The target is N-alpha-acetyltransferase 40 from Ascaridoidea, possibly a single domain of it.

Target sequence: MPNPVQALKCPIPAETPSGEQLSYSFLWGTHLDDELFAWIFNLFVNNMRTFYELSQWGYDEVSKKQELTATTSRYIIVRNANGTPIAYCHYRFDMDHDSAVVYCFEIQVEEKYQSHGIGTIMISILESLGRK

Starting minibinder, 65 residues: MKISPKARILSFVLNLDDDTVRLRIMIVEEEDGKTTATVVEIEDISIEEFRSLVNSKPFRLAFGI

Predicted complex (target, then binder):
Amino acid sequence: MPNPVQALKCPIPAETPSGEQLSYSFLWGTHLDDELFAWIFNLFVNNMRTFYELSQWGYDEVSKKQELTATTSRYIIVRNANGTPIAYCHYRFDMDHDSAVVYCFEIQVEEKYQSHGIGTIMISILESLGRK
Amino acid sequence: MKISPKARILSFVLNLDDDTVRLRIMIVEEEDGKTTATVVEIEDISIEEFRSLVNSKPFRLAFGI
């Protein structure tokens, strides 16, 4: 499926509550350039590092960077009208017994865009991808 | 004493042949100046239940999505 957004049968919000246009793109983890990777990693750290450190999992920077750049990793990247990335979804396809599954490693959204349904749209995209 | 739970989605697995989801979340609690973070795994959620949950406004506000 060359454009998974077009495979969806439901409307996808084109704007933020402030009226800002959003775009969605799809990338393999091996195609992240250094700037995009740095943004992804910094967003994860800003949103999640403290929670990981407080949890029974702890935080391992080397392990997280290896996970983000694995050859099986795939990304949905959301950008605002200026082309600035504002959210991502890190996922892969996998096998669980005899079923193909979609494994979502995380969804991260810039703070000012949180709670506006962007994450829910990405989850809807993942479901559509898995049904193909 | 004040409890202000916070939550985050850590990861989830969609099995679309079985229409089930396995969901991992983190619950952050503060009590008497102490902060704890607990990972909780929820198995065998139906896709219909998961879809309804993530589309709800209270969930999107609580989980930041």

The site centres on a target strand, Val101 to Phe105, which pairs with the binder's first strand. On one side, the binder's sheet covers an aromatic patch of target Phe51, Tyr52 and Trp57. On the other, its first helix meets a target helix bearing Ile123 and Glu127. All structures and binding changes here are computed predictions, not observations. Each design edits the parent sequence, meaning the best so far.

Design 1 is L10Y/D17F/M26V. In the parent, Leu10 touches target Tyr52 and Trp57, Asp17 target Ser99, and Met26 target Phe51 and Tyr52. Compared with the parent, the design shows about the same predicted affinity. Tyr10 keeps both partners, Phe17 only grazes its serine, and Val26 retains just target Phe51, suggesting some latitude in how the aromatic patch is covered.

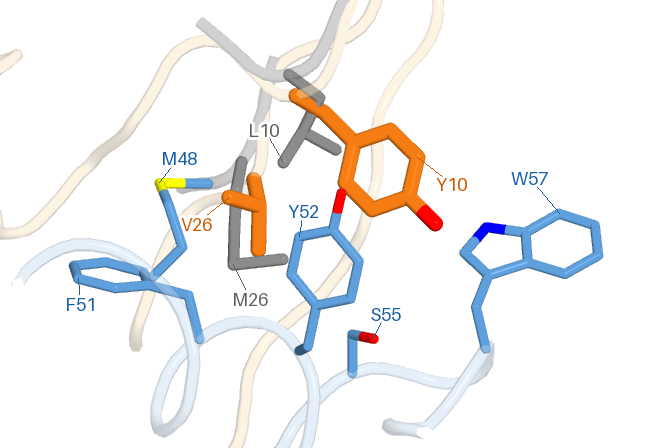
L10Y/M26V near target Phe51, Tyr52 and Trp57, with old side chains gray, new ones orange and target residues blue. Dashes in these pictures mark polar contacts in a single prediction; only those that persist from model to model count as bonds in the text.

Design 2 is F50Q/R51D/I65Y. In the binder's first helix, Phe50 rests on target Ile123 and Arg51 forms a salt bridge with target Glu127; terminal Ile65 bonds to the backbone of target Gly117 through Gly119. Applied to the parent, the edits are predicted to disfavor binding. Gln50 trades its packing for a hydrogen bond to target Glu127, Asp51 brings a like charge near that glutamate, and Tyr65 loses the backbone bonds. Any of these could contribute.

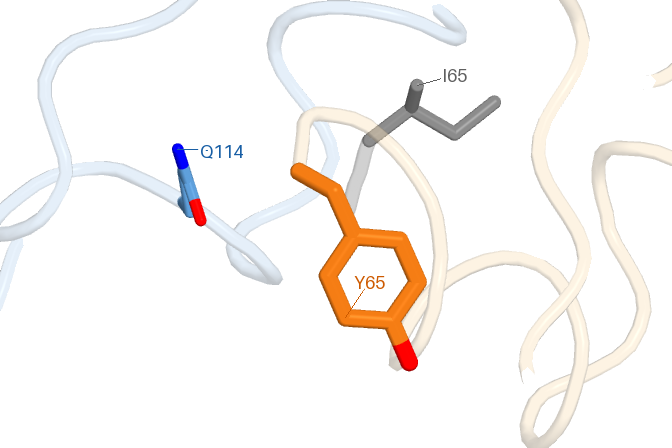
I65Y near target Gln114, with the old binder laid onto the new pose.

Design 3 is D18R/V28M/A37V. Binder loop residue Asp18 grazes target Ser99; in the sheet, Val28 touches target Phe51, and Ala37 target Leu54 and Ser55. The edits leave a stronger predicted binder, which becomes the parent sequence. Val37 adds target Phe51 to its partners, Met28 stays on that ring, and Arg18 remains peripheral. Fuller hydrophobic cover of the ring is a plausible reason, though no edit is tested alone.

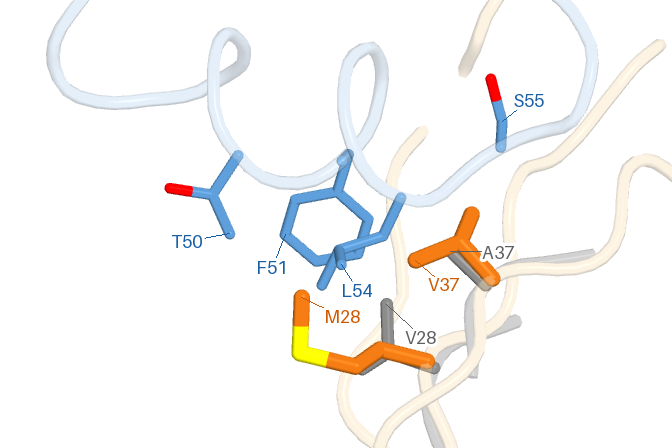
A37V/V28M near target Phe51, Leu54 and Ser55.

Design 4 is L10A/L14I/D17E. Binder Leu10 touches target Tyr52, Leu14 target Val102, Leu126 and Glu127, and Asp17 target Ser99. These edits in and beyond the first strand have a neutral influence on modelled binding. Ala10 touches target Trp57. Ile14 keeps its backbone bond to target Val102 but packs only against Glu127, while Glu17 bonds to the backbone of target Ala100. Gains in the loop may offset the lost packing.

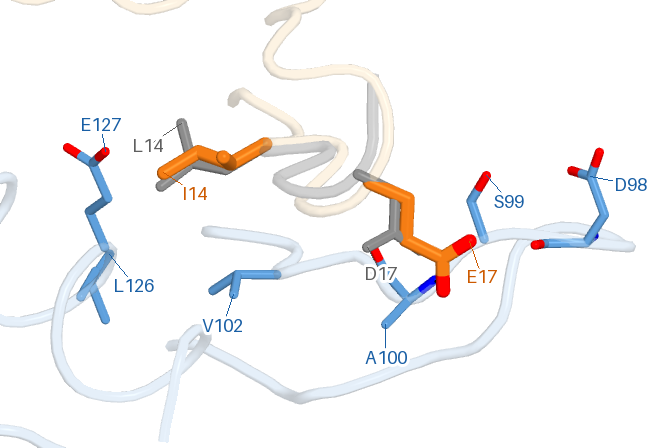
L14I/D17E near target Ser99, Ala100, Val102 and Glu127.

Design 5 is L14I/L16P/L61K. Binder Leu14 again starts against target Val102, Leu126 and Glu127; Leu16 lies on target Glu127, Gly130 and Arg131, and Leu61 skims target Ser115. The model expects binding to hold. Ile14 preserves strand pairing, Pro16 still covers target Gly130 and Arg131, and Lys61 stays marginal, so the interface appears little disturbed.

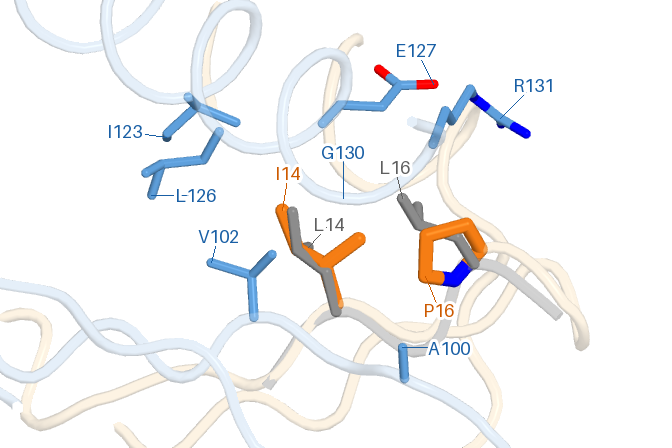
L14I/L16P near target Val102, Leu126, Gly130 and Arg131.

Design 6 changes the binder by R8I/L10W/V54L. Arg8 bonds to the backbone of target Asn47 and lies against Met48 and Phe51; binder Leu10 touches target Tyr52, and Val54 target Ile123. What follows for predicted binding is impairment. Ile8 keeps the packing but loses the hydrogen bond. Trp10 adds a bond to target Tyr52, and binder Leu54 engages target Thr120. The lost bond or extra bulk may outweigh these additions.

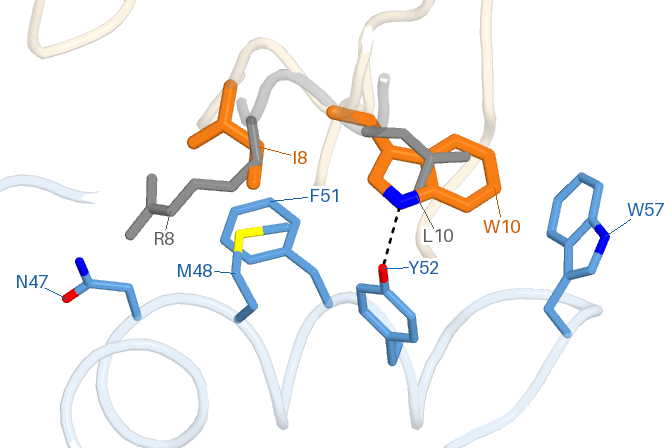
L10W/R8I near target Asn47, Phe51, Tyr52 and Trp57.

Design 7 is V13T/E29T/R60Q. Binder Val13 touches target Val101 and Tyr103, Glu29 in the second strand has no lasting contact, and Arg60 in the second helix meets target Ser115. Against the parent, this design gains predicted affinity and is carried forward. Thr13 retains target Val101, Thr29 stays unengaged, and Gln60 keeps its partner. Binder Ser11 now hydrogen-bonds to target Tyr103, and Lys57 to the backbone of target Ser115. The benefit may be indirect and cannot be assigned to one edit.

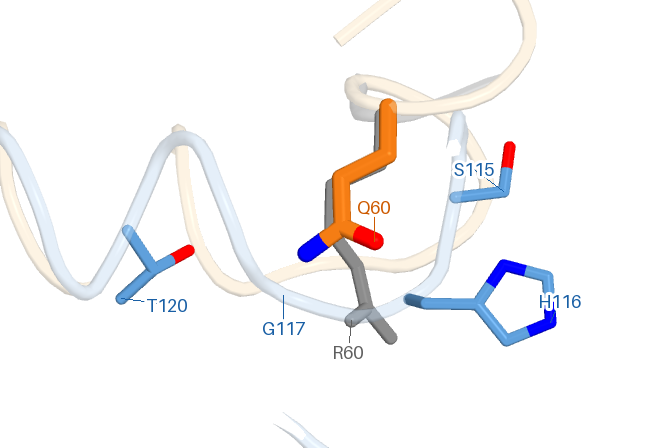
R60Q near target Ser115, His116 and Gly117.

Design 8 is K6L/K57R/Q60I. Binder Lys6 brushes target Phe51, while Lys57 and Gln60 engage target Ser115. On the new parent, the edits are computed to be binding-neutral. Leu6 remains marginal and Arg57 disengages, but Ile60 packs against target Ser115 and Gly117. New bonds from the binder's backbone to that serine may compensate.

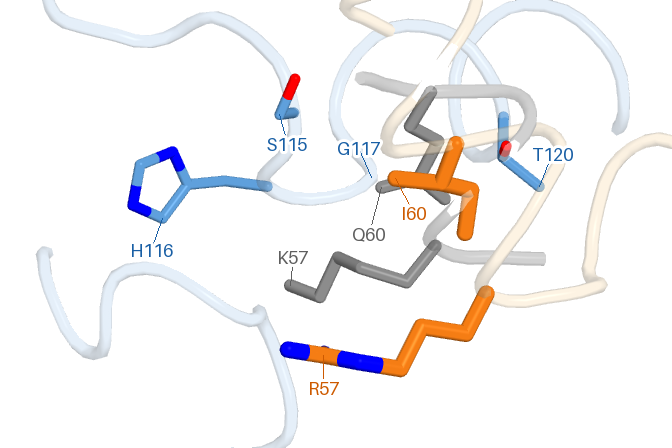
Q60I/K57R near target Ser115 and Gly117.

Design 9 is A7F/L10Q/F12V, all in the first strand. Ala7 grazes target Phe51, Leu10 touches target Tyr52 and Trp57, and Phe12 sits among target Cys104, Ile107, Ile123 and Leu126. The result is an about equally good predicted binder. Phe7 adds little contact, and Gln10 hydrogen-bonds to target Tyr52. Val12 loses the hydrophobic packing but keeps its backbone bond to target Cys104, so strand pairing and the new bond may suffice.

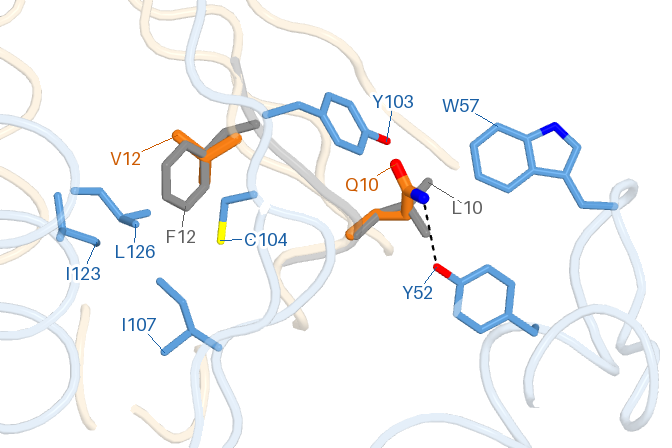
F12V/L10Q near target Tyr52, Trp57, Cys104 and Ile123.

Design 10 is L10V/S11A/L14F. Binder Leu10 spans target Tyr52 and Trp57, Ser11 bonds to target Tyr103, and Leu14 lies on target Leu126 and Glu127. Within the pairing strand, these edits have no clear influence on predicted binding. Val10 keeps only the tryptophan and Ala11 lacks the bonding hydroxyl, while Phe14 reaches target Ile123, perhaps balancing the losses.

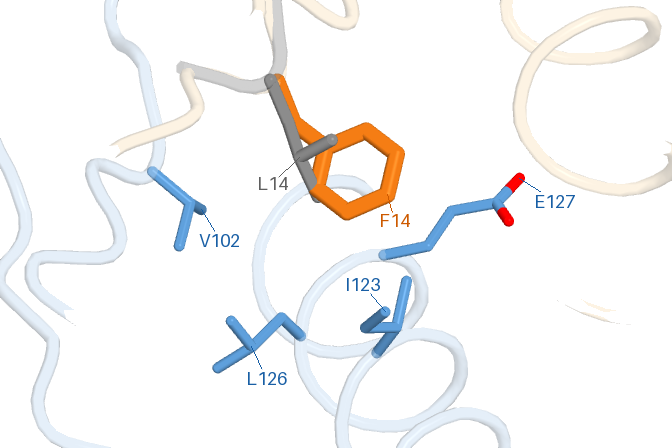
L14F near target Val102, Ile123, Leu126 and Glu127.

Design 11 is R8H/L10A/I65R. Binder Arg8 bonds to target Asn47, Leu10 touches target Tyr52 and Trp57, and Ile65 now lies loosely near target Gln114 and its neighbours. The model expects binding to fall. His8 loses the bond, Ala10 keeps only the tryptophan, and Arg65 meets target Asn47 and Gln114. Contacts from the binder's helices to target Thr120 and Ser115 also lapse. Since design 4 tolerates L10A, the other edits are likelier causes.

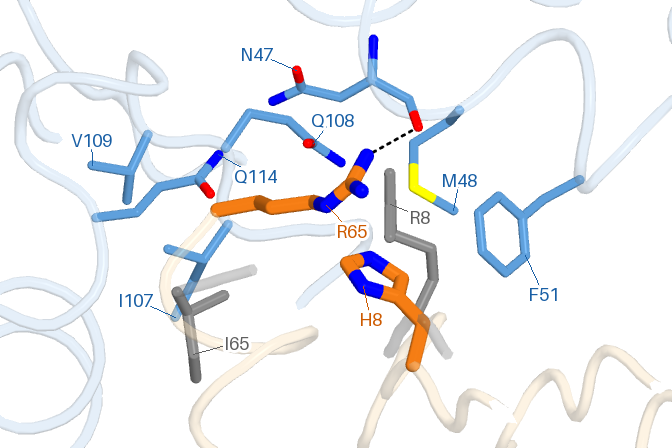
I65R/R8H near target Asn47, Met48, Phe51 and Gln114.

Design 12 changes the binder by F12K/R51K/V54F. Phe12 occupies the hydrophobic pocket around target Ile123, Val54 touches that same isoleucine, and Arg51 pairs with target Glu127. The predicted consequence is impaired binding. Lys12 loses target Ile107 and Leu126, Lys51 keeps the salt bridge, and Phe54 spreads onto target Gly119 and Thr120. A charge in nonpolar surroundings is probably costly, and the larger ring may fit poorly.

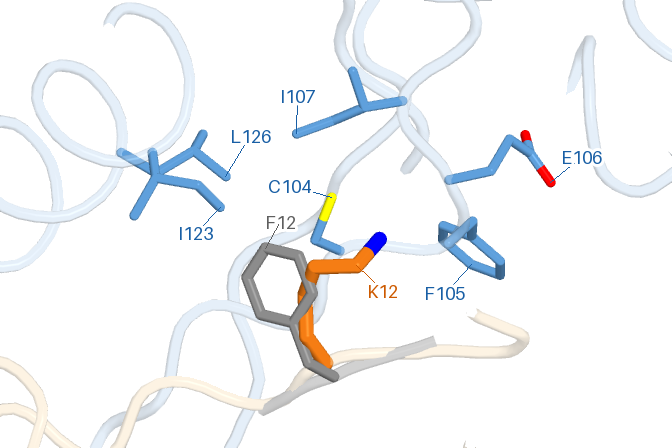
F12K near target Cys104, Ile107, Ile123 and Leu126.

Design 13 is L10A/D17N/M26Q. Binder Leu10 and Met26 cover the aromatic patch, and Asp17 skims target Ser99 and Ala100. Relative to the parent, computed affinity is essentially unchanged. Ala10 retains target Trp57, Asn17 bonds to target Ser99, and Gln26 keeps target Phe51 and Tyr52. An uncharged side chain of similar length apparently stands in for methionine.

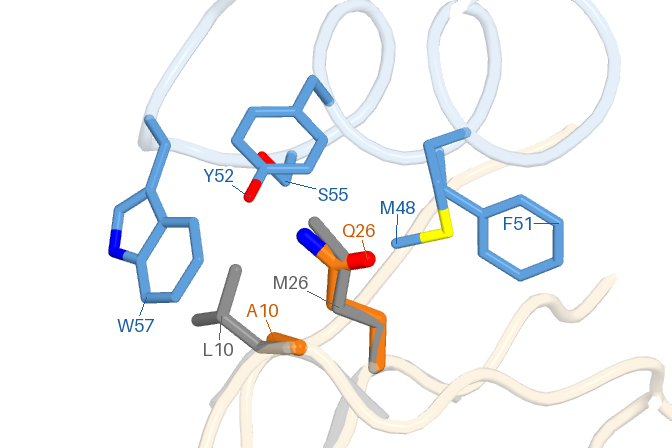
M26Q/L10A near target Phe51, Tyr52 and Trp57.

Design 14 is R8K/M26F/G64T. Binder Arg8 bonds to target Asn47, Met26 touches target Phe51 and Tyr52, and the Gly64 backbone bonds to target Gln114. Applied to the parent, the edits are neutral in the model. Lys8 and Thr64 make packing contacts without those bonds, while Phe26 adds target Met48 and Ser55. Either the bonds are dispensable or the wider packing compensates.

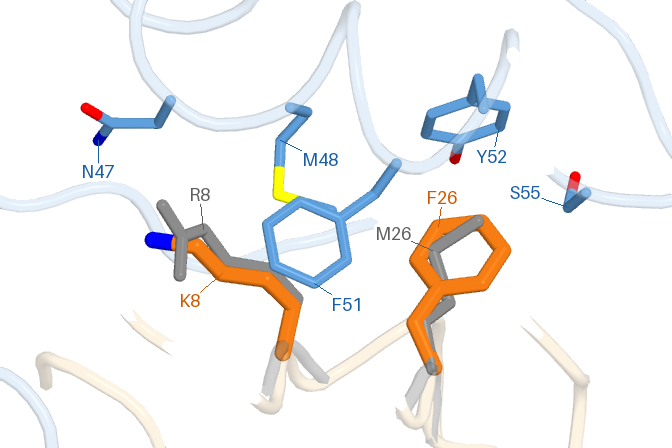
M26F/R8K near target Asn47, Met48, Phe51 and Tyr52.

Design 15 is K2R/L16N/I47L. Binder Lys2 has no stable partner, Leu16 rests on target Gly130 and Arg131, and Ile47 hardly reaches target Glu127. The edits leave a comparable predicted binder. Arg2 stays unengaged, Asn16 bonds to the backbone of target Gly130, and Leu47 settles against the glutamate. The binder's loop seems able to trade packing for a polar contact.

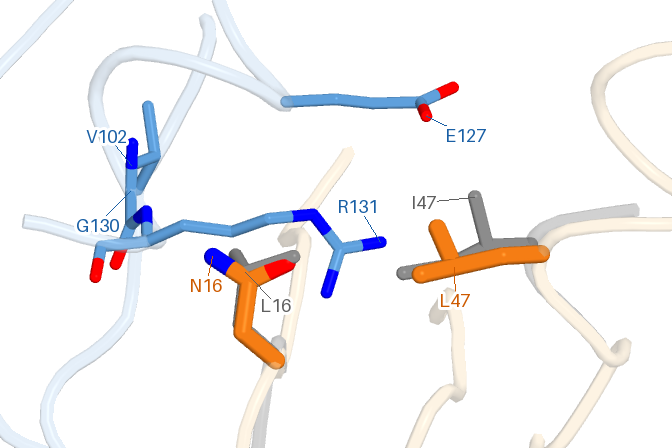
L16N/I47L near target Glu127, Gly130 and Arg131.

Design 16 is I47L/R51E/L61V. Binder Ile47 brushes target Glu127, Arg51 forms the salt bridge with it, and Leu61 touches target Ser115. These helical edits have a neutral influence on predicted binding. Leu47 and Glu51 both pack against target Glu127, despite the like charges, and Val61 draws back from the serine. The salt bridge thus seems dispensable, making R51D a less likely explanation for design 2.

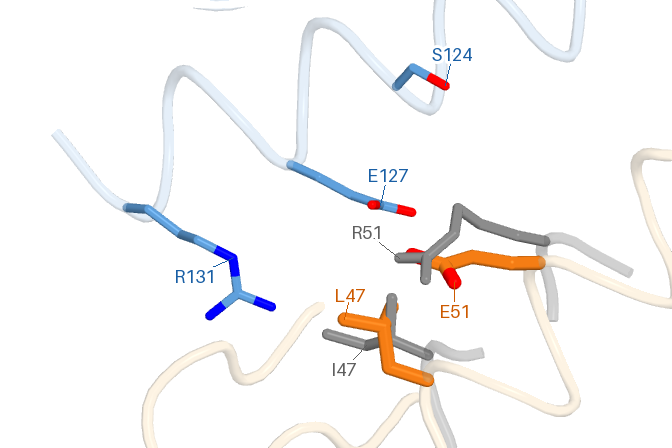
R51E/I47L near target Ser124, Glu127 and Arg131.

Design 17 is L16V/M26D/Q60N. Binder Leu16 touches target Gly130 and Arg131, Met26 target Phe51 and Tyr52, and Gln60 target Ser115. The model expects binding to fall sharply. Val16 and Asn60 keep their partners, but Asp26 loses the tyrosine, and binder Val37 loses a backbone bond to target Leu54. Since valine, glutamine and phenylalanine are tolerated at binder position 26, the likeliest cost is stripping water from a carboxylate against the aromatic patch, though M26D is not isolated.

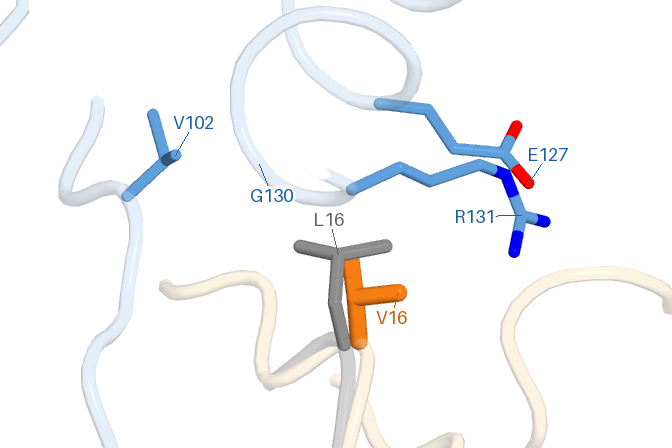
L16V near target Glu127, Gly130 and Arg131.

Design 18 changes the binder by F12L/F50W/V54A, at positions that all touch target Ile123. What follows is weaker predicted binding. Leu12 keeps strand pairing without the pocket contacts, Trp50 stays on the isoleucine, and Ala54 packs against target Thr120 instead. Design 9 tolerates a similar loss at binder position 12, so the helix edits or the combined disturbance may be responsible.

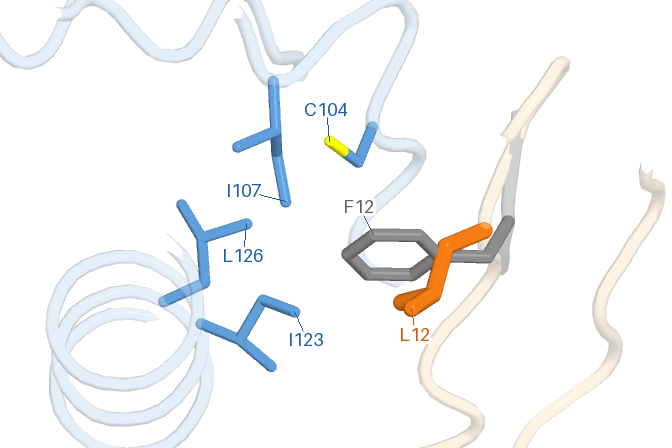
F12L near target Cys104, Ile107, Ile123 and Leu126.

The best overall is design 7, which carries V13T/D18R/V28M/E29T/A37V/R60Q. It is predicted to bind better than the start, with a confidently modelled interface.

Final sequence: MKISPKARILSFTLNLDRDTVRLRIMIMTEEDGKTTVTVVEIEDISIEEFRSLVNSKPFQLAFGI

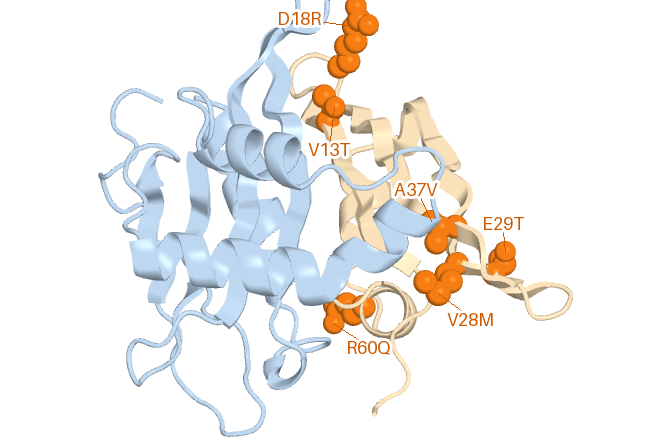
The final complex, with the target pale blue, the binder pale orange and side chains that differ from the start as orange spheres.

The predictions favor a binder that pairs with target Cys104 and Val102 through the backbone at positions 12 and 14, with packing on both flanks. Over the aromatic patch, they favor uncharged side chains such as binder Met26, Met28 and Val37, with a long basic residue at position 8. Around target Ile123, they favor binder Phe12, Phe50 and Val54, although valine is tolerated at 12. Binder Arg18, Thr13, Thr29 and Gln60 accompany predicted gains, but their separate roles are unresolved. Binder positions 10, 14, 16 and 17 accept varied side chains, and the salt bridge from position 51 appears optional.

The predictions argue most strongly against aspartate at binder position 26, and also against lysine at 12 and isoleucine or histidine at 8. Every design altering binder Phe50, Val54 or Ile65 loses predicted affinity. Because the edits come in groups, these cautions are inferences, but together they favor well-fitted, uncharged packing on the target's hydrophobic surfaces over simply adding contacts.